Side-chain swaps in a minibinder against a UvrD-like helicase domain

The site on this bacterial UvrD-like helicase C-terminal domain posed a mixed chemical problem. Strand backbone, nonpolar side chains and charged groups lay close together, and a 64-residue binder had to replace the water around them with suitable partners. All structures and binding changes were computed predictions, and none was measured.

Target: MRLFPDEAAETAGVAEWLRARRDEGMAEHELAVLVRGQQQLGRARAAMKAAGIEVRAITMHDAKGLEFRAVAVMALDDDVLPDPERLAGVGDVADIAALQDTERHPLYVAATRARDRLMLTGVAPGSEFLEDIH

Starting binder: QYRPYDVDAGPIRALRDKARAVLRASGGDPDDEEAVYEVFRKLMRRSKNRNYPEQSRRLLLALA

Modelled complex:
């Protein structure tokens, strides 16, 4: 896997991907763009706007129970996933590692919202969880 | 040139659906995403790369 060099490139790449889904016949309501948290929603909205598609920008948590034909998961950066705010106040190294590993679950939730197509993106450097995706 | 990770969601979806069925058969709630995820992880470890396209396999490993 190769990550985008900056947010503008990520926005354009996701917009192109979303437009391709529309060209394949998927309706706007069958598409979603998911991010880890509220701080990344702006990036999802920018991609939807660039694609000319009704904005369906939601967090991984808010996507629970929902289902789409195609999902783009954006902003999988090294400072976004695992969420560094989850580590606040934790002092024990073993507890930190265990807490960070639980952040695979939000990624699982996001990835399993898609029935047909899934895209994972971010801005370099990417999340450690994506190290095996090459 | 940067290329995002872009995959057919079918294999991941199928494994998640199997995890839900396994959980339901054992008396669990298939809408309990945490419980489903734990079954998904167990199933992924048992399957060990046998029947997945390479891209799907790498993503499954990242999720588990």
């Amino acid at each position: 896997m190769r990550l985008f060099p900056d947010e503008a490139a990520e926005t354009a790449g996701v917009a192109e991907w979303l437009r391709a889904r529309r060209d394949e016949g998927m309706a706007e309501h069958e598409l979603a763009v998911l991010v880890r948290g509220q701080q990344q929603l702006g990036r999802a909205r920018a991609a939807m706007k660039a694609a000319g598609i009704e904005v369906r920008a939601i967090t991984m948590h808010d996507a629970k129970g929902l289902e789409f034909r195609a999902v783009a998961v954006m902003a999988l950066d090294d400072d976004v996933l695992p969420d560094p705010e989850r580590l606040a106040g934790v002092g024990d190294v073993a507890d930190i590692a265990a807490l960070q590993d639980t952040e695979r679950h939000p990624l699982y939730v996001a990835a399993t919202r898609a029935r047909d197509r899934l895209m994972l993106t971010g801005v370099a450097p990417g999340s450690e969880f994506l190290e095996d995706i090459h | 040139q940067y290329r995002p990770y872009d995959v057919d969601a079918g294999p991941i979806r199928a494994l998640r659906d199997k995890a839900r069925a396994v959980l339901r058969a054992s008396g669990g709630d298939p809408d309990d995403e945490e419980a489903v995820y734990e079954v998904f992880r167990k199933l992924m470890r048992r399957s060990k790369n046998r029947n997945y396209p390479e891209q799907s396999r790498r993503l499954l490993l990242a999720l588990a």

Each mutant was built from and compared with the reference, meaning the best design up to that point.

(1) D6Y and E33D rendered the binder no more or less sticky in the prediction. On the binder's strand, Asp6 had hydrogen-bonded to target Trp17 and paired with Arg117, whereas Tyr6 lay against Trp17 and Met119. In helix 2, the shorter Asp33 gave up a salt bridge to target Arg113. New aromatic contact may have offset the lost ion pairs. The starting design remained the reference.

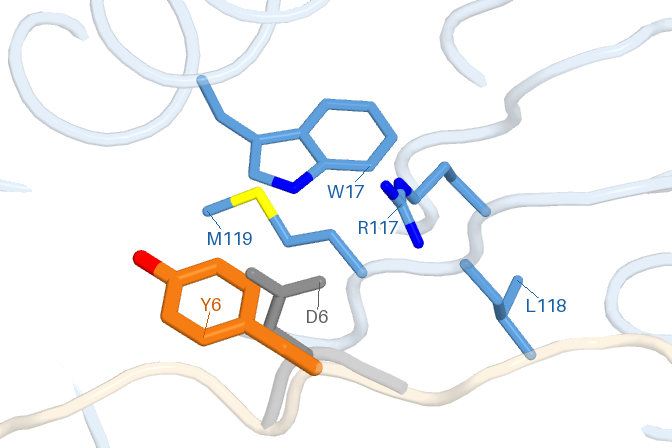
D6Y beside target Trp17, Arg117 and Met119, with the old side chain gray, the new one orange and target residues blue. In every panel, a dashed line is a polar contact in that particular model; the text counts only contacts that most of the models share.

(2) With D8H, R41K and L63Y, predicted affinity fell sharply. No reliable complex emerged, and the swaps were dropped. Binder Asp8 and Arg41 had only grazed the target, but Leu63 in helix 3 had rested on target Leu107 and Ala111. A larger, more polar tyrosine may have fitted that nonpolar patch poorly.

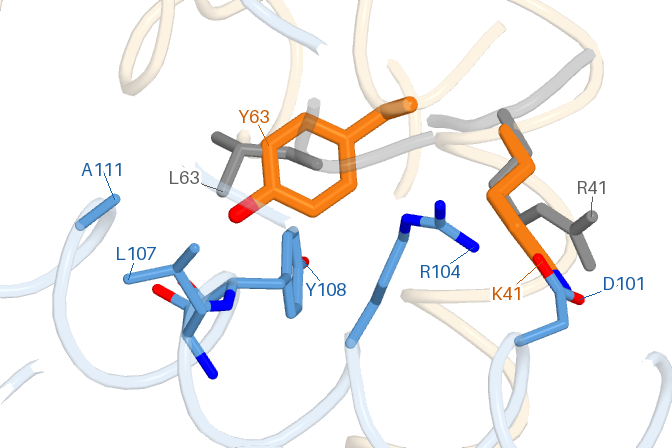
L63Y and R41K with target Asp101, Arg104, Leu107 and Ala111.

(3) The predicted outcome of Y5F, F40M and L63I was no real change in binding. Binder Phe5 lost contact with target Met1 but kept the backbone hydrogen bond to Leu120. Met40 covered target Tyr108 as Phe40 had, and Ile63 met Leu107 and Tyr108. These positions apparently tolerated similar nonpolar side chains, but nothing was carried forward.

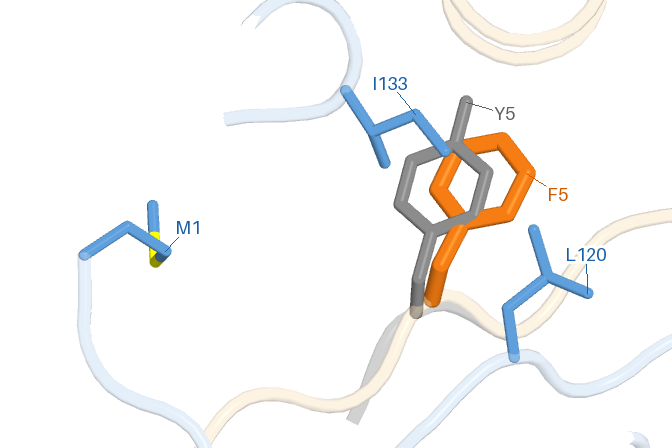
Y5F with target Met1, Leu120 and Ile133.

(4) Relative to the reference, P4E and R13N seemed to leave modelled complex formation unaffected. Binder Glu4 abandoned the proline's contacts with target Phe4 and Met119. In helix 1, Asn13 lost the salt bridge to target Glu67 and bonded to the Ala114 backbone. Binder Tyr5 also let go of Leu120. New polar contacts, including binder Asp6 with target Arg21, may have compensated. The reference stood.

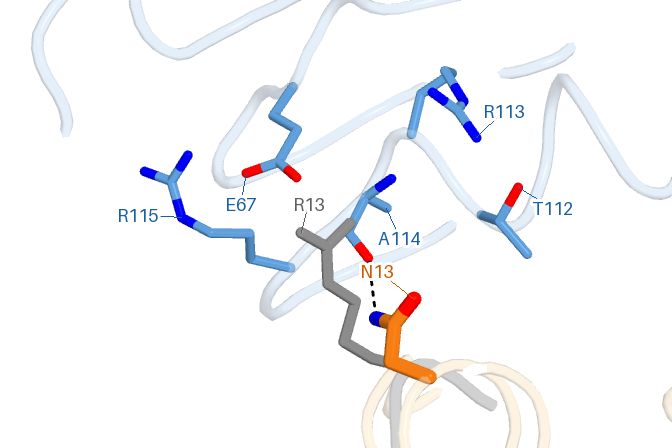
R13N with target Glu67, Thr112 and Ala114.

(5) Predicted binding with P4Y, A9D and A64Y worsened greatly. The mutant had no dependable binding arrangement and was discarded. Binder Ala9, at the start of helix 1, had sat against target Ala114, Asp116 and Arg117, sharing a backbone hydrogen bond with Asp116. A larger, charged residue may have disturbed that fit, though either new tyrosine could have contributed.

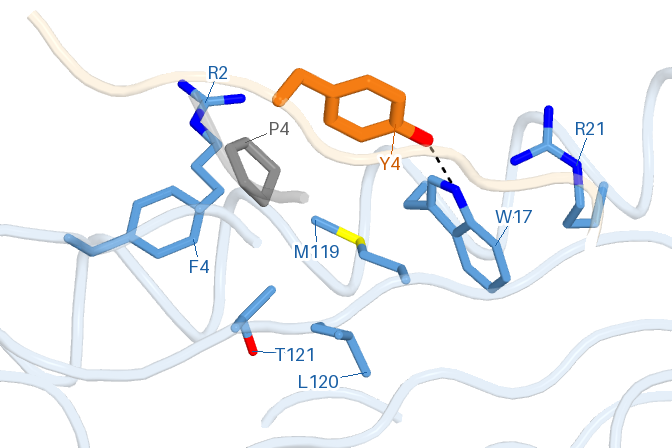
P4Y with target Phe4, Met119 and Thr121.

(6) I12L and Y37L made the binder stickier in the model. In helix 1, Ile12 had scarcely reached the target, whereas Leu12 settled against target Ala111 and Thr112. In helix 2, Leu37 kept the tyrosine's contacts with target His105 and Tyr108. Leucine's different branching plausibly improved the fit at position 12, although neither swap was tested alone. This mutant became the reference.

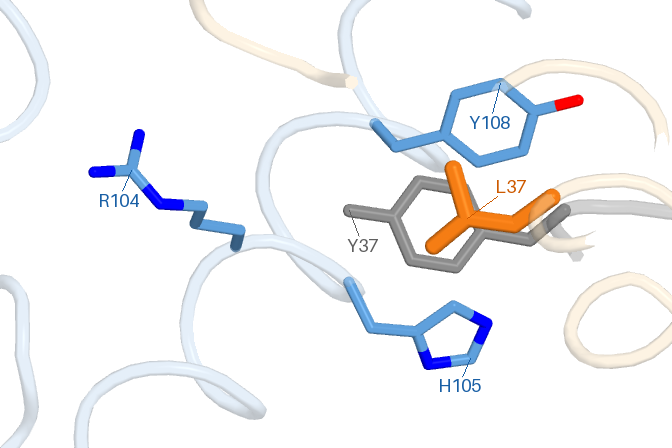
Y37L with target Arg104, His105 and Tyr108.

(7) Under Y2E, D6W and R58H, computed affinity dropped steeply. Binder Tyr2 had spread across target Arg2 through Pro5, but Glu2 found no lasting partner, and binder residues 3 and 4 lost contacts too. Trp6 met target Trp17 and Met119, much as the tolerated Tyr6 had, while His58 shifted from target His134 toward Asp132. Release of the binder's N-terminal loop was thus a plausible cause. The swaps were not kept.

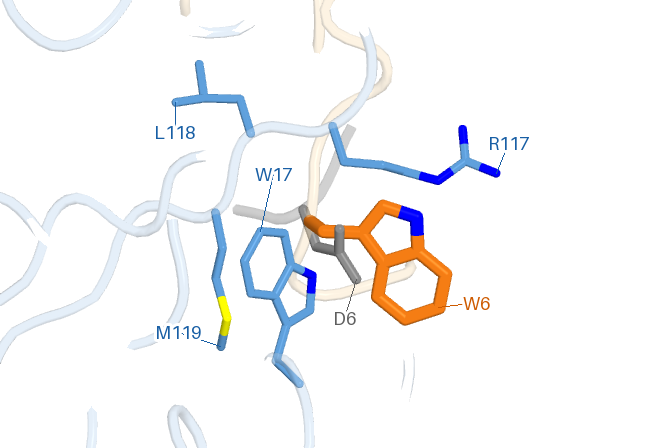
D6W with target Trp17, Arg117 and Met119.

(8) R3H, R16D and A35L resulted in essentially unchanged predicted binding. Binder His3 preserved the backbone hydrogen bond to target Arg2, and position 35 stayed off the interface. In helix 1, Arg16 had sat near the like-charged target Arg113, whereas Asp16 hydrogen-bonded to Tyr108. However, binder Arg20 now approached Arg113, perhaps cancelling the benefit. The reference was retained.

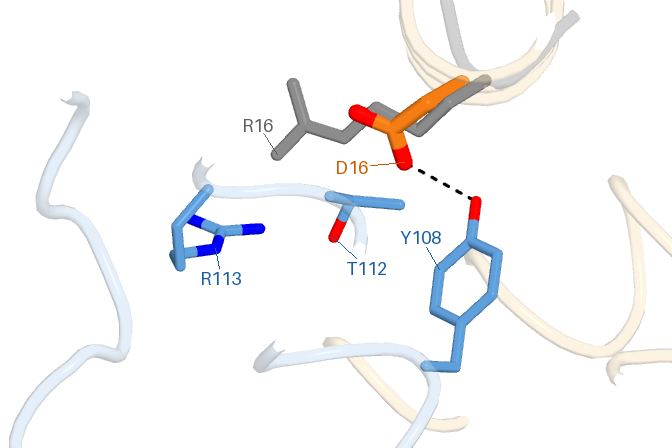
R16D with target Tyr108, Thr112 and Arg113.

(9) Compared with the reference, D6T and E34Q appeared to strongly disfavor the modelled complex. Binder Thr6 kept the hydrogen bond to target Trp17 but could not form the Arg117 salt bridge, and Gln34 leaned on target His105. Backbone pairing of binder Arg3 and Tyr5 with target Arg2 and Leu120 disappeared. Since mutant 1 had tolerated losing the salt bridge, this wider loosening seemed the likelier explanation. Both swaps were dropped.

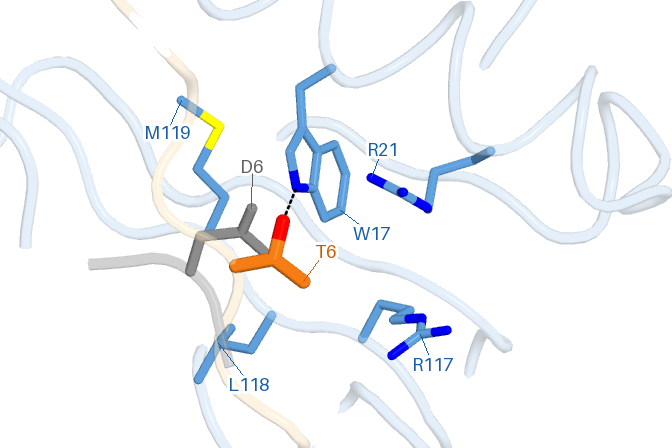
D6T with target Trp17, Arg21 and Arg117.

(10) Predicted binding with R3H, R16D and L37Y improved. Binder His3 and Asp16 behaved as in mutant 8, and the restored Tyr37 reached target Arg104 as well as His105 and Tyr108. The two mutants differed only at positions 35 and 37, and position 35 made no steady contact. This suggested that the broad ring suited the target helix better than leucine, at least alongside Asp16. All three swaps entered the reference.

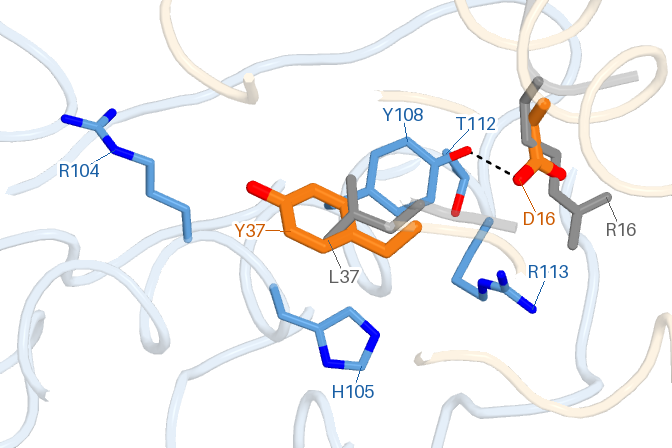
R16D and L37Y with target Arg104, His105, Tyr108 and Arg113.

(11) D6M, D8N and R58V left the binder far less sticky in the prediction. Binder Met6 touched target Trp17 and Arg117 without the aspartate's polar bonds, Asn8 stayed peripheral, and Val58 lost target His134. Binder Tyr2 also slipped off target Phe4 and Pro5, and His3 lost its backbone bond to Arg2. Weakening at both ends of the binder may have added up. The reference was unchanged.

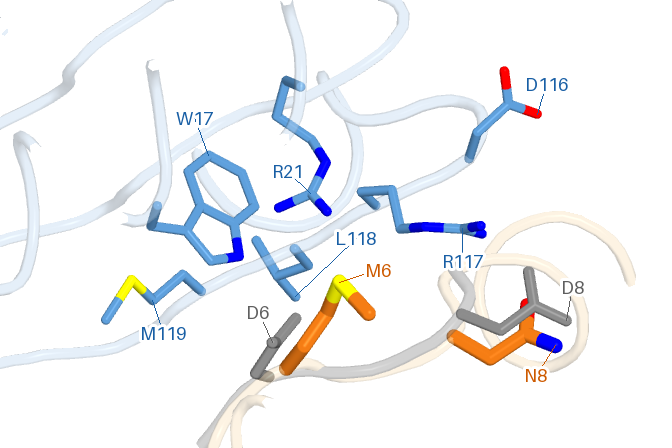
D6M and D8N with target Trp17, Asp116 and Arg117.

(12) When D8S, D16E and Y37Q were introduced, expected affinity fell heavily. The mutant could not be placed on the target with confidence and was set aside. Binder Asp16 and Tyr37 had both engaged target Tyr108. Lengthening the acid while replacing the ring with a polar amide may have spoiled this shared contact, but the individual effects were unresolved.

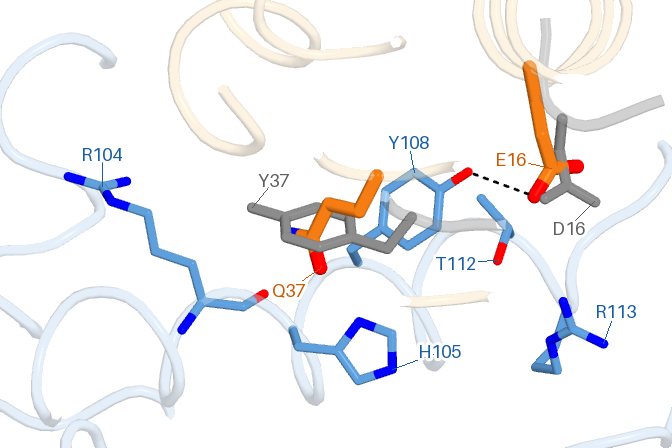
Y37Q and D16E with target His105, Tyr108 and Thr112.

(13) The computed outcome of Y5L, V39A and L61E was a gain in binding. Binder Leu5 kept the tyrosine's contacts with target Met1, Leu120 and Ile133, including the backbone bond to Leu120. Neither Ala39 nor Glu61 steadily touched the target. Leucine was a reasonable match for this nonpolar cluster, but the contacts did not explain the gain. This mutant became the reference.

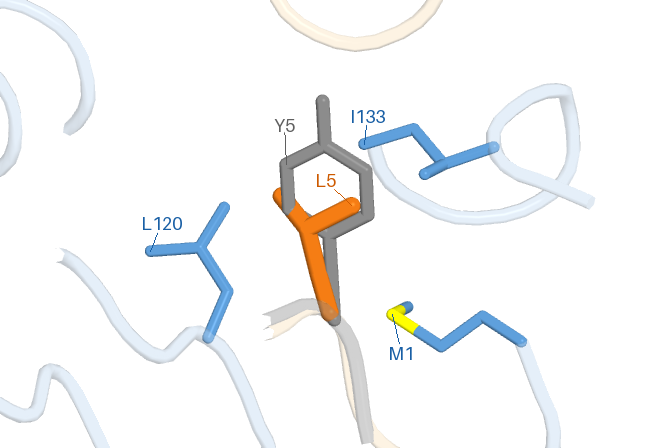
Y5L with target Met1, Leu120 and Ile133.

(14) Against the reference, A9R and V36L were predicted to disfavor complex formation markedly. Binder Arg9 hydrogen-bonded to the backbone of target Ala114 and Arg115 but lost the alanine's backbone bond to Asp116. Leu36, like the valine, only brushed target Tyr108. Binder Tyr2 and His3 lost contacts as well. Together with mutant 5, this suggested little room for a larger, charged residue at position 9. Neither swap was kept.

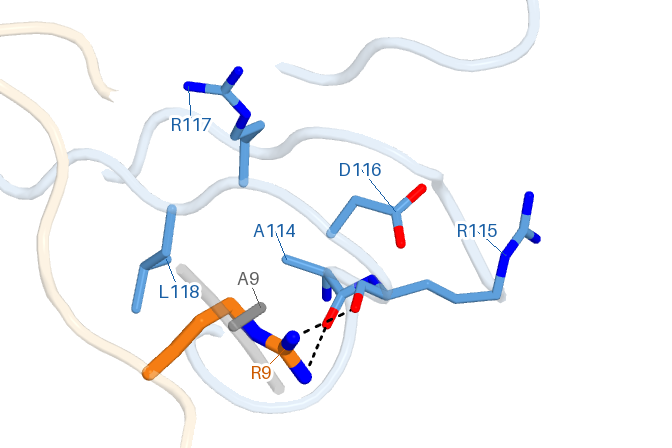
A9R with target Ala114, Arg115 and Asp116.

(15) Modelled binding with R13L, E33Q and L63E worsened severely. No credible complex was obtained, and the reference stood. The swaps removed the charges that paired binder Arg13 with target Glu67 and binder Glu33 with target Arg113, though each pair had been lost separately without harm. Putting a carboxylate where Leu63 had met target Leu107 and Tyr108 was a further likely cost.

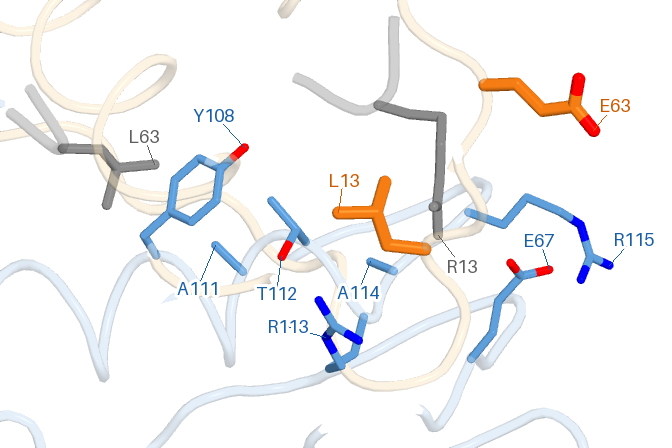
R13L and L63E laid onto the reference's pose, with target Glu67, Tyr108 and Thr112.

(16) L5V, G10W and L59Y rendered the binder less sticky by prediction. Binder Val5 kept target Leu120 and Ile133 but lost Met1, as the tolerated Phe5 had. Trp10 merely skimmed target Arg115. In helix 3, Tyr59 pressed against target Leu118 and Ile133 while binder Arg58 lost Ile133. Crowding there was possible, but the contacts gave no clear cause. The swaps were dropped.

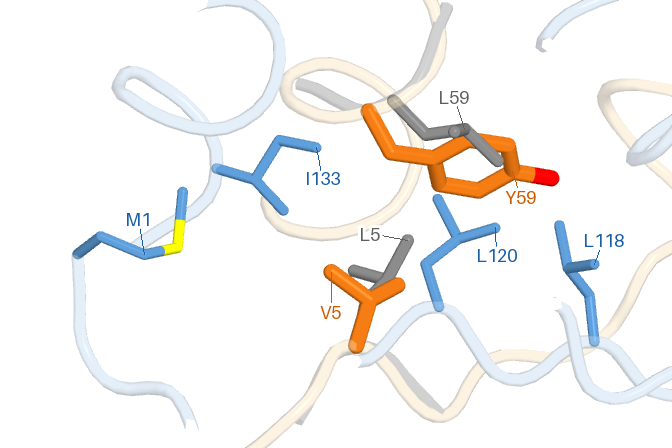
L5V and L59Y with target Met1, Leu118, Leu120 and Ile133.

(17) With E33A, Y37W and R58N, predicted affinity held steady. Binder Trp37 covered the same target residues as the tyrosine. Ala33 lost the salt bridge to target Arg113 but kept its backbone bond to His105, and Asn58 retained only Ile133. A new salt bridge between binder Arg41 and target Asp101 may have helped balance these losses. The reference was kept.

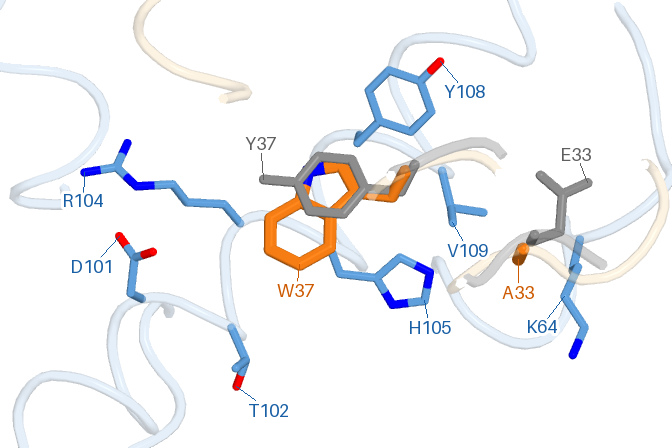
Y37W and E33A with target Lys64, Arg104, His105 and Tyr108.

Mutant 13 was the best design overall, with a confidently modelled interface and far better predicted binding than the start. It carried R3H, Y5L, I12L, R16D, V39A and L61E, with position 37 back at tyrosine.

Final binder: QYHPLDVDAGPLRALDDKARAVLRASGGDPDDEEAVYEAFRKLMRRSKNRNYPEQSRRLLEALA

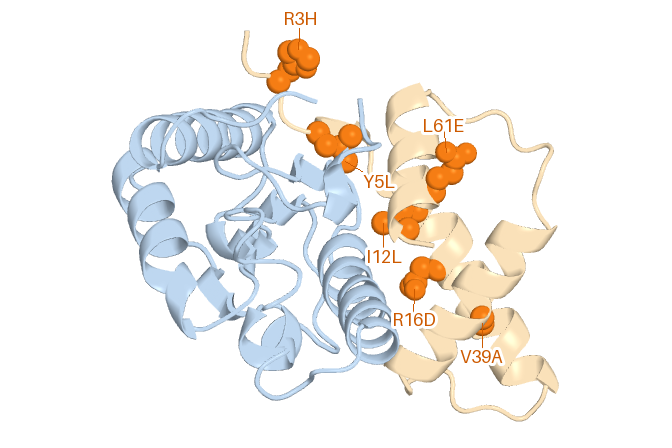
The final complex, with the target pale blue, the binder pale orange and side chains that differ from the start as orange spheres.

The predictions favored a binder whose N-terminal segment paired, backbone to backbone, with target Arg2, Leu120, Leu118 and Asp116 through positions 3, 5, 7 and 9. Every large loss that still gave a bound structure lacked the Arg2 pairing. The preferred side chains were tyrosine at 2, leucine at 5 against the nonpolar cluster, aspartate at 6 beside target Trp17 and Arg117, and a small alanine at 9.

Along the target helix, the predictions favored leucine at binder position 12, aspartate at 16 to hydrogen-bond with target Tyr108, an aromatic ring at 37, phenylalanine or methionine at 40, and leucine or isoleucine at 63. Salt bridges from binder positions 6, 13 and 33 appeared individually replaceable, as did Arg58's contact with target His134. Changes to avoid, all inferred from combined swaps, were an acid at 2, charged residues at 9, glutamate at 16 together with glutamine at 37, and tyrosine or glutamate at 63.